The target is a histidine-containing phosphotransfer protein from Moraceae, possibly a single domain of it.

Target sequence: MEPNSTDPLREQLAIMRNSLLDEKMLDIHFRLLETLELENKEKPNFVEDTMNMYFESSAEKIAIFEDALENPPSDFSDLKRHIYQFKGSSGSVGAIKVMNEVVRLIECIDKGDIEGAKIVVQHIKKERDTLEGRLEPYFQVSFRSNYQKSIFDSLY

Starting nanobody, numbered sequentially along its chain: EVQLVESGGGLVQTGGSLRLSCTASGSLSTFSRMGWYRQVPGTQYELVAGISSRGYPGYEDSVKGRFTISRDNAKNTLYLQMNSLKPEDTGMYYCAGSEYFKGDPSWGQGTQVTVSS

Structure prediction before any mutation:
């Protein structure tokens, strides 16, 4: 009846996630989010909720970077704080291609290379948008699985 | 807790269309994902369509190309446009939403859709 799983949707999720890991769109830190979700039954949508918050925050950070690079401040300490926060959040969710571009942004800022920094911000935006698009099919499957379980639990 | 109220159900002939609405008592932005479920009495609930907080829709295979989910944040309303309706689409349709980092979804009371031959 079932190939190697009691839930075909969970097997499909594993295939999708492994594909993203193999392509280096995600790293092992995303697997940690999945593990935390399984361990915390009170938050069955933990991975999706975390990633949606990451994507909202990343869009806000990118807008901050774009504005600062068009109107450079006399002191980059505030901009660098935002950049390091974004590096940390990208690492925590396993967004390794985004994080690598954020590291390149730090290098540009440290050298005073504003034009290089503008280019890297566009690469960050591209990698962030690509990751969001690649994860949406994964969350469609996860949504079906989690909501079906929650509905049954509420009824019985 | 945000309350959800469905409307727009009714009786329609095969091939017809209906538009379901789900109005929230608060901002739709409190939901990380919303969806429409349906049930024929005595059967399991079926997820028909879902939409993420980012606006990305997803559909059950039997409704793809016929149903469109959308949201209007200004009106705090979720929509399900149902075209080319079939008798097997008959059922009670429920709006549901999952708030960020919450376990149980919020549910509406449902709206009946009946598709006659």
């Amino acid at each position: 009846m079932e190939p190697n799983s009691t839930d075909p949707l969970r097997e499909q999720l594993a295939i999708m996630r492994n594909s993203l890991l193999d392509e280096k769109m995600l790293d092992i830190h995303f697997r940690l989010l999945e593990t935390l979700e399984l361990e915390n039954k009170e938050k069955p949508n933990f991975v999706e909720d975390t990633m949606n918050m990451y994507f909202e925050s990343s869009a806000e950070k990118i807008a901050i970077f774009e504005d600062a690079l068009e109107n450079p401040p006399s002191d980059f300490s505030d901009l660098k704080r935002h950049i390091y926060q974004f590096k940390g959040s990208s690492g925590s969710v396993g967004a390794i291609k985004v994080m690598n571009e954020v590291v390149r942004l730090i290098e540009c800022i440290d050298k005073g290379d504003i034009e290089g920094a503008k280019i890297v911000v566009q690469h960050i935006k591209k990698e962030r948008d690509t990751l969001e698009g690649r994860l949406e099919p994964y969350f469609q499957v996860s949504f079906r699985s989690n909501y079906q379980k929650s509905i049954f639990d509420s009824l019985y | 807790e945000v309350q959800l109220v469905e409307s727009g159900g009714g009786l329609v002939q095969t091939g017809g269309s209906l538009r379901l609405s789900c109005t929230a008592s608060g901002s739709l932005s409190t939901f990380s994902r919303m969806g429409w479920y349906r049930q024929v009495p005595g059967t399991q609930y079926e997820l028909v369509a879902g939409i993420s907080s980012r606006g990305y829709p997803g559909y059950e295979d039997s409704v793809k190309g016929r149903f469109t989910i959308s949201r209007d944040n200004a009106k705090n309303t979720l929509y399900l446009q149902m075209n080319s309706l079939k008798p097997e689409d008959t059922g009670m349709y429920y709006c549901a939403g999952s708030e960020y980092f919450k376990g149980d979804p919020s549910w509406g009371q449902g709206t009946q859709v009946t598709v006659s031959s």

Every structure and binding effect described here is a computed prediction, not a measurement.

## Glutamine at 102

If K102Q is introduced into the binder's CDR3, what happens to predicted binding? It decreases. Neither the starting design nor this candidate can be placed reliably on the target, so contacts offer no explanation.

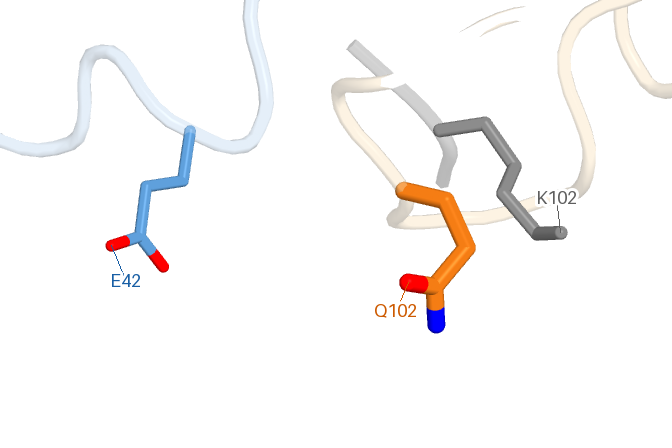
K102Q near target Glu42, with the old side chain gray, the new one orange and target residues blue. These views use one predicted model apiece and draw its polar contacts as dashes; the discussion ignores those that don't recur across predictions.

## Isoleucine at 105

How does the P105I candidate rank against the starting design in predicted binding? Above it. The model now settles on a pose, with Ile105 in CDR3 grazing target Tyr147, though so light a contact hardly explains the gain. This candidate becomes the parent sequence, the base for further mutations.

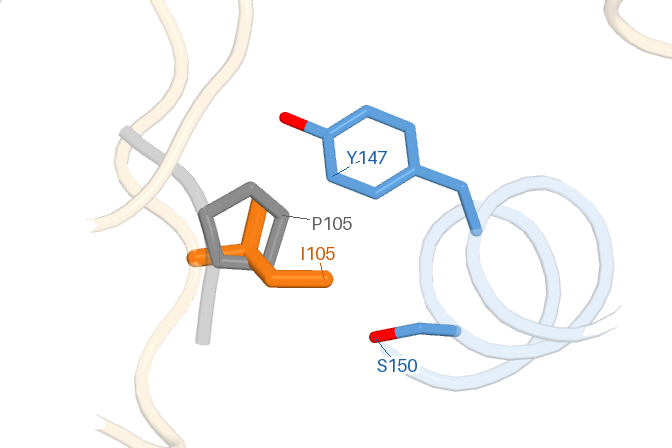
P105I with target Tyr147 and Ser150.

## Arginine at 100

Up, down or flat: predicted binding after Y100R? Up, by a lot. In CDR3, Tyr100 rests against target Asp49 and Met53. Arginine keeps the Asp49 contact and adds a salt bridge to target Glu56, so a positive charge probably suits this acidic helical surface. The mutation is kept.

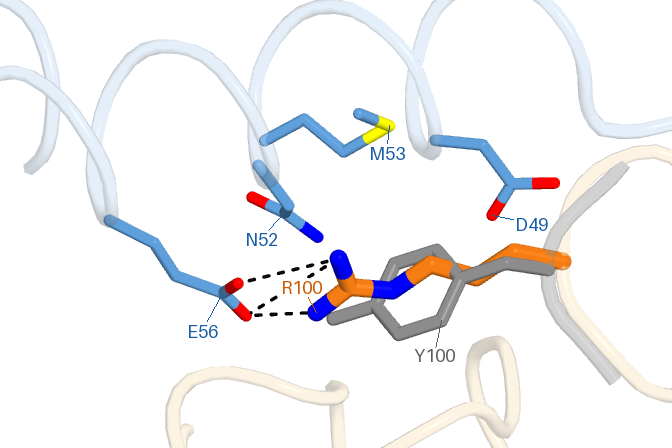
Y100R with target Asp49, Asn52, Met53 and Glu56.

## Tyrosine at 101

What does F101Y do to predicted binding? It falls sharply. Phe101 in CDR3 nestles against target Lys43, Phe46, Asp49, Thr50 and Met53. Tyrosine keeps the backbone hydrogen bond to Asp49 but loses that packing, suggesting that the site cannot accommodate the added hydroxyl.

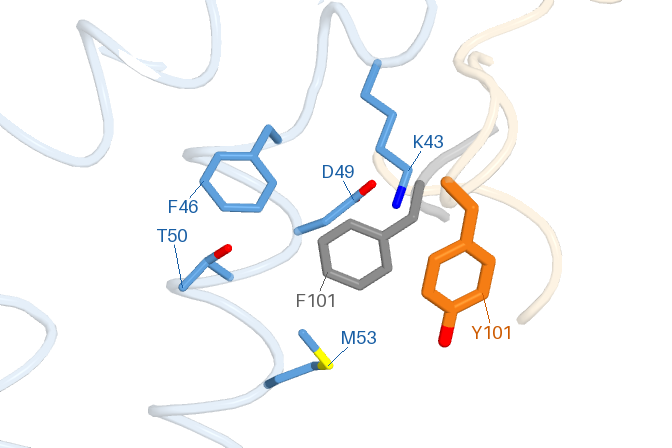
F101Y with target Lys43, Phe46, Asp49, Thr50 and Met53.

## Lysine at 97

Where does G97K stand against the parent sequence in modelled binding? Far below. Neither residue at this CDR3 position touches the target consistently, but the pose shifts and binder Arg33 loses its salt bridge to target Glu136. A long side chain may disturb the loop where glycine fits.

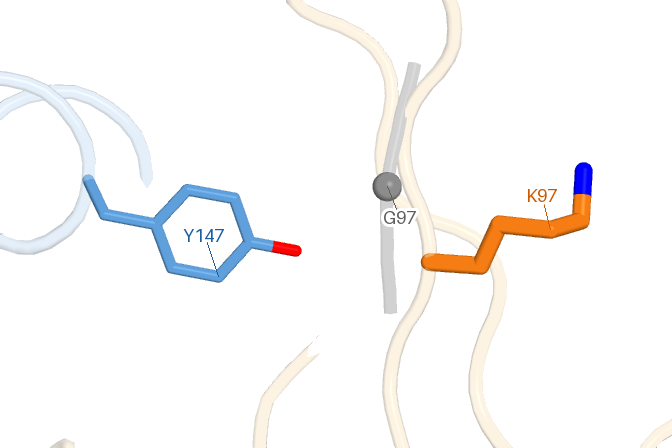
G97K with target Tyr147.

## Methionine at 33

Is predicted binding up, down or flat after R33M? Steeply down. Arg33 in CDR1 forms salt bridges with target Glu48 and Glu136 and lies against Phe139 and Phe143. Uncharged methionine cannot form those bridges, which may be why the candidate has no dependable pose.

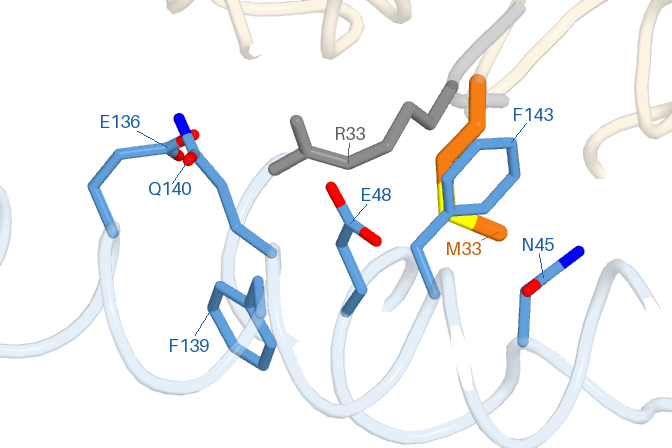
R33M laid onto the earlier design's pose, with target residues including Glu48, Glu136, Phe139 and Phe143.

## Asparagine at 58, proline at 105

With G58N+I105P, what happens to predicted binding? It increases. In CDR2, Asn58 packs against target Gln140, which glycine only brushes. Restoring Pro105 gives up the contact that isoleucine makes with target Ser150 in the parent sequence. Neither mutation can be credited alone, and both are carried forward.

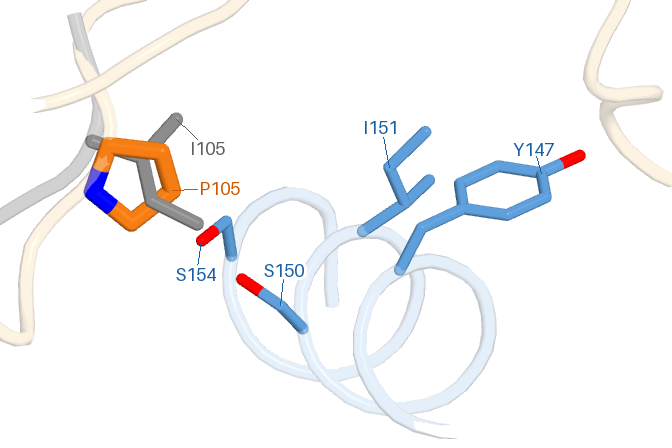
I105P with target Tyr147, Ser150, Ile151 and Ser154.

## Glutamine at 102 again

How does K102Q rank in predicted binding against the current parent sequence? About level. Lysine and glutamine both just skim the target loop at Glu42 and Pro44, so the charge seems to add little in this setting. Lys102 stays.

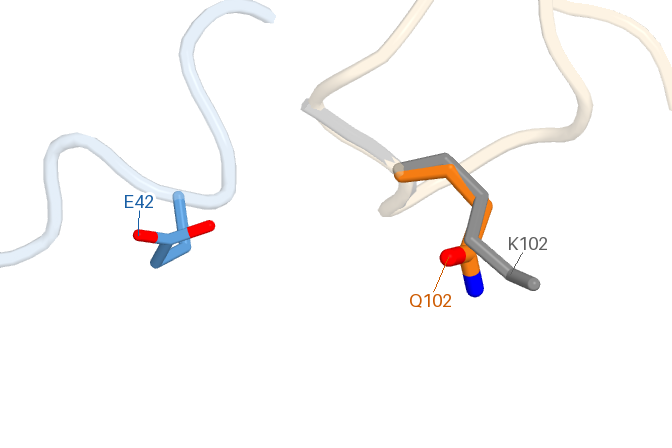
K102Q with target Glu42.

## Phenylalanine at 56

Up, down or flat: computed binding after Y56F? Essentially flat. This CDR2 ring still lies against target Glu132 and Glu136 but loses its hydrogen bond to Glu132, which therefore appears dispensable. The parent sequence keeps tyrosine.

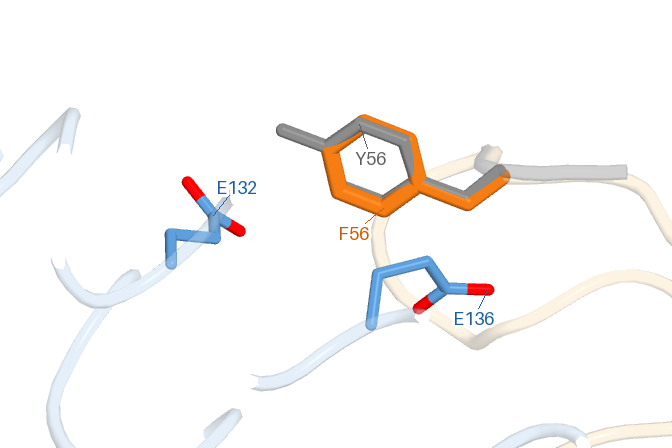
Y56F with target Glu132 and Glu136.

## Tyrosine at 52

What happens to predicted binding with S52Y? It drops heavily. Ser52 in CDR2 sits lightly by target Glu48 and Glu136. Tyrosine hydrogen-bonds to Glu136 and Gln140 and packs against Phe139 and Phe143, but binder Arg33 loses its Glu136 salt bridge and its packing on Glu48. The ring seems to make its contacts by displacing more valuable ones.

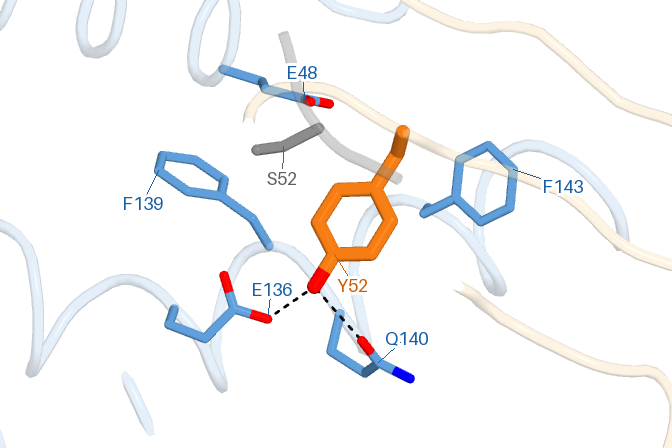
S52Y with target Glu48, Glu136, Phe139, Gln140 and Phe143.

## Glutamate at 33

Where does R33E rank against the parent sequence in expected binding? Far beneath it. The salt bridges to target Glu48 and Glu136 vanish, and in a shifted pose Glu33 hydrogen-bonds to target Asn45, Ser150 and the backbone of Ile151. These evidently do not make up for the lost charge pairing.

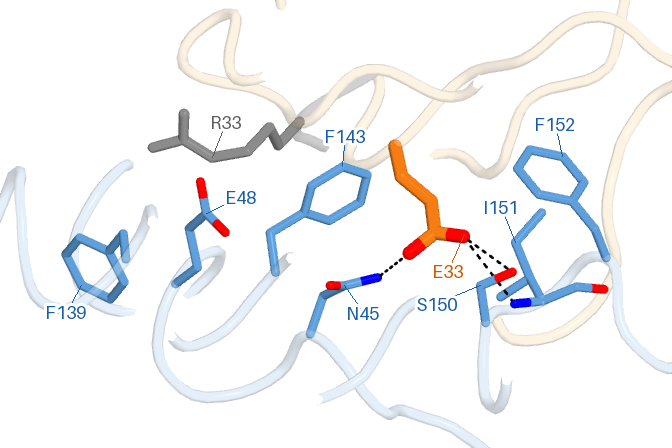
R33E with target residues including Asn45, Glu48, Phe143, Ser150 and Ile151.

## Phenylalanine at 102

Does K102F send predicted binding up, down or neither? Down, sharply. The ring packs against target Lys43, replacing lysine's faint contacts with Glu42 and Pro44, while binder Arg54 loses touch with target Phe55. These modest changes do not explain so large a drop.

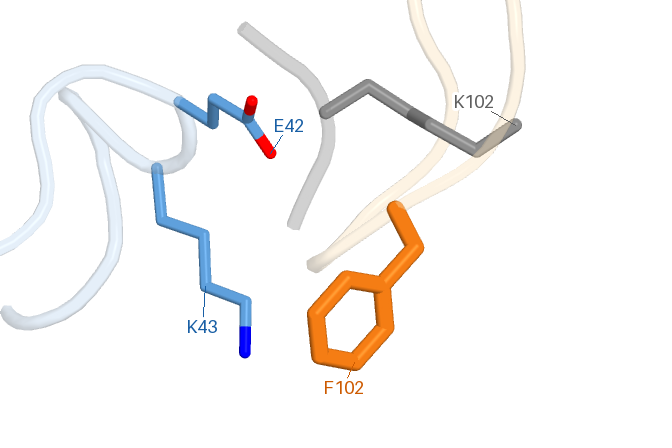
K102F with target Glu42 and Lys43.

## Asparagine at 33

If R33N is introduced, how does predicted binding respond? It decreases greatly. Asn33 still touches target Phe143 and hydrogen-bonds to Asn45, but both salt bridges are gone and the pose moves. Hydrophobic, acidic and neutral polar replacements all fare badly, pointing to a need for arginine's charge and reach.

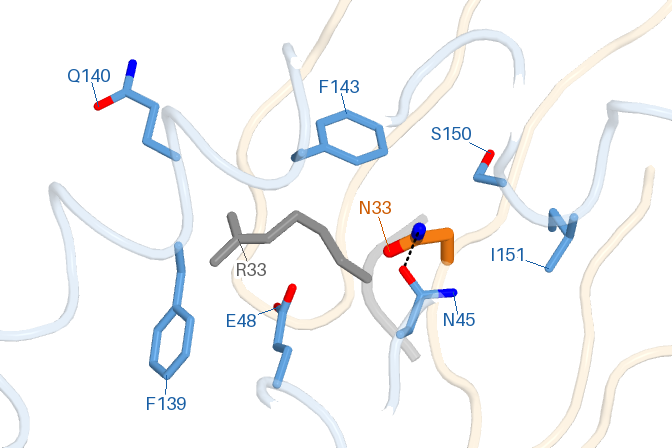
R33N with target residues including Asn45, Glu48 and Phe143.

## Leucine at 53

How does S53L compare with the parent sequence in modelled binding? It ranks far below. Ser53 in CDR2 hydrogen-bonds to target Asn52, whereas leucine only grazes Asn52 and Glu56. Neighbouring binder Arg54 also loses its packing on target Asn52, Phe55 and Glu56. A small polar side chain probably fits better.

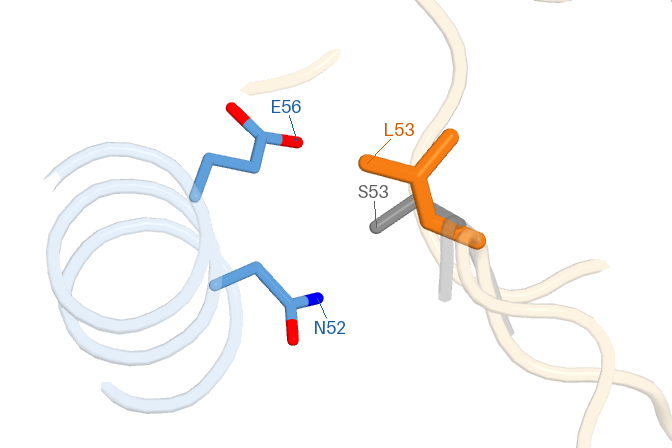
S53L with target Asn52 and Glu56.

## Isoleucine at 101

Up, down or flat: predicted binding after F101I? A long way down. Isoleucine loses phenylalanine's packing and the backbone bond to target Asp49, merely brushing Glu42 and Lys43. The pose shifts, and binder Arg100 loses its bridge to target Glu56. Hydrophobicity without the flat ring seems insufficient.

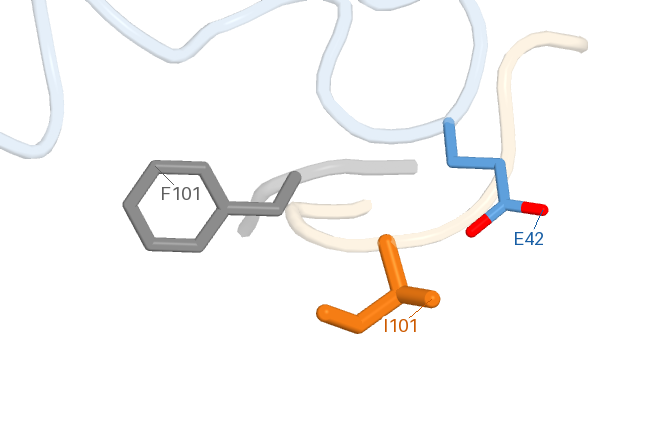
F101I with target Glu42, the old binder laid onto the new pose.

## Tryptophan at 54

What does R54W do to predicted binding? It lowers it markedly. Arg54 in CDR2 lies along target Asn52, Phe55 and Glu56 and pairs with Glu132, despite the like charge of target Arg128 nearby. Tryptophan packs more widely, reaching Leu135 and Phe139, but cannot form that salt bridge. The pose shifts and binder Arg33 loses its bridge to target Glu136, so the extra packing probably costs more than it gains.

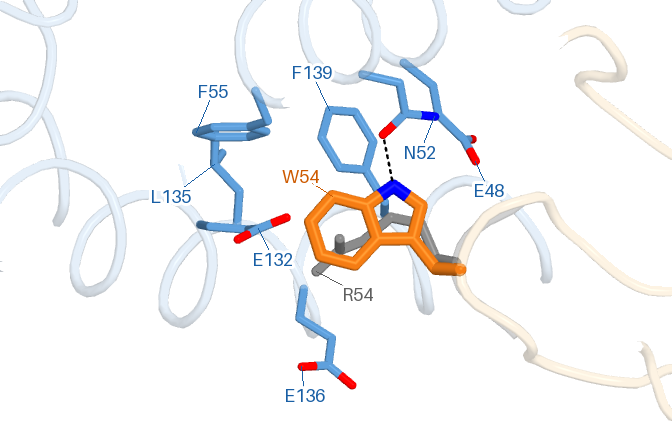
R54W with target residues including Asn52, Phe55, Glu132, Leu135 and Phe139, the old binder laid onto the new pose.

## Aspartate at 50

Where does G50D stand against the parent sequence in predicted binding? Above it. Gly50 in CDR2 scarcely meets target Phe143. Aspartate packs against that ring and forms a salt bridge with target Arg144, which binder Leu47 now also contacts. A negative charge likely suits this basic spot on a largely acidic surface. The mutation is kept.

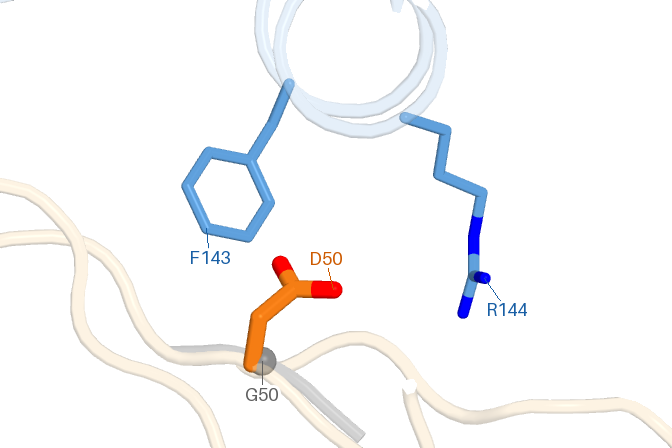
G50D with target Phe143 and Arg144.

## Histidine at 101

Is predicted binding up, down or flat after F101H? Far down. Histidine loses phenylalanine's packing and the backbone bond to target Asp49, keeping only glancing contact with Glu42 and Lys43. Binder Asp50 also loses its bridge to target Arg144. As with tyrosine and isoleucine, the result suggests that this site needs both the shape and the nonpolar character of phenylalanine.

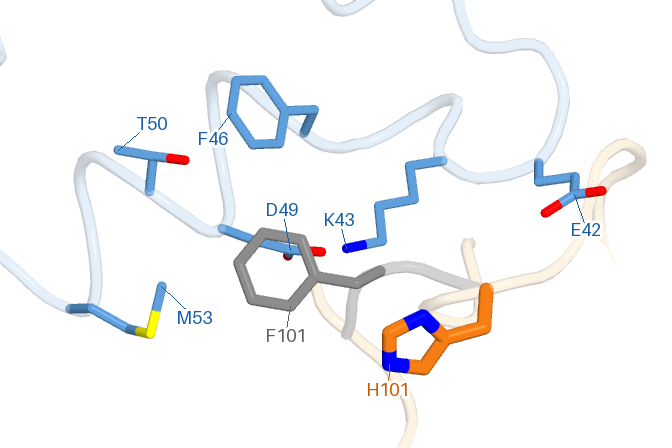
F101H with target Glu42, Lys43, Phe46, Asp49, Thr50 and Met53.

## What the predictions favor

The best design carries G50D+G58N+Y100R, with position 105 back at proline. Its predicted binding is far better than the starting design's, and its interface is modelled with confidence.

Final sequence: EVQLVESGGGLVQTGGSLRLSCTASGSLSTFSRMGWYRQVPGTQYELVADISSRGYPNYEDSVKGRFTISRDNAKNTLYLQMNSLKPEDTGMYYCAGSERFKGDPSWGQGTQVTVSS

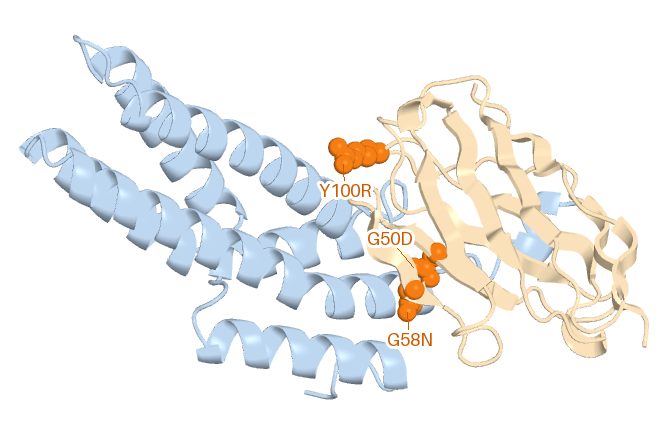
The final complex, with the target pale blue, the binder pale orange and side chains that differ from the start as orange spheres.

The predictions favor charges matched to the target's helices: binder Arg33 for target Glu48 and Glu136, Arg54 for Glu132, and Arg100 for Glu56. Target Arg144 takes the opposite charge, from binder Asp50 and Glu60. Binder position 101 calls for phenylalanine against target Phe46, Thr50 and Met53. Framework residues Tyr37, Tyr45, Leu47 and Trp107, untested here, cover target Phe143, Tyr147, Ile151 and Leu155.

The modelled interface prefers small residues at binder positions 52, 53 and 97, and accepts tyrosine or phenylalanine at 56 and lysine or glutamine at 102. It disfavors replacing Arg33, Arg54 or Phe101, placing phenylalanine at 102, and adding bulk that wins new contacts at the expense of existing salt bridges.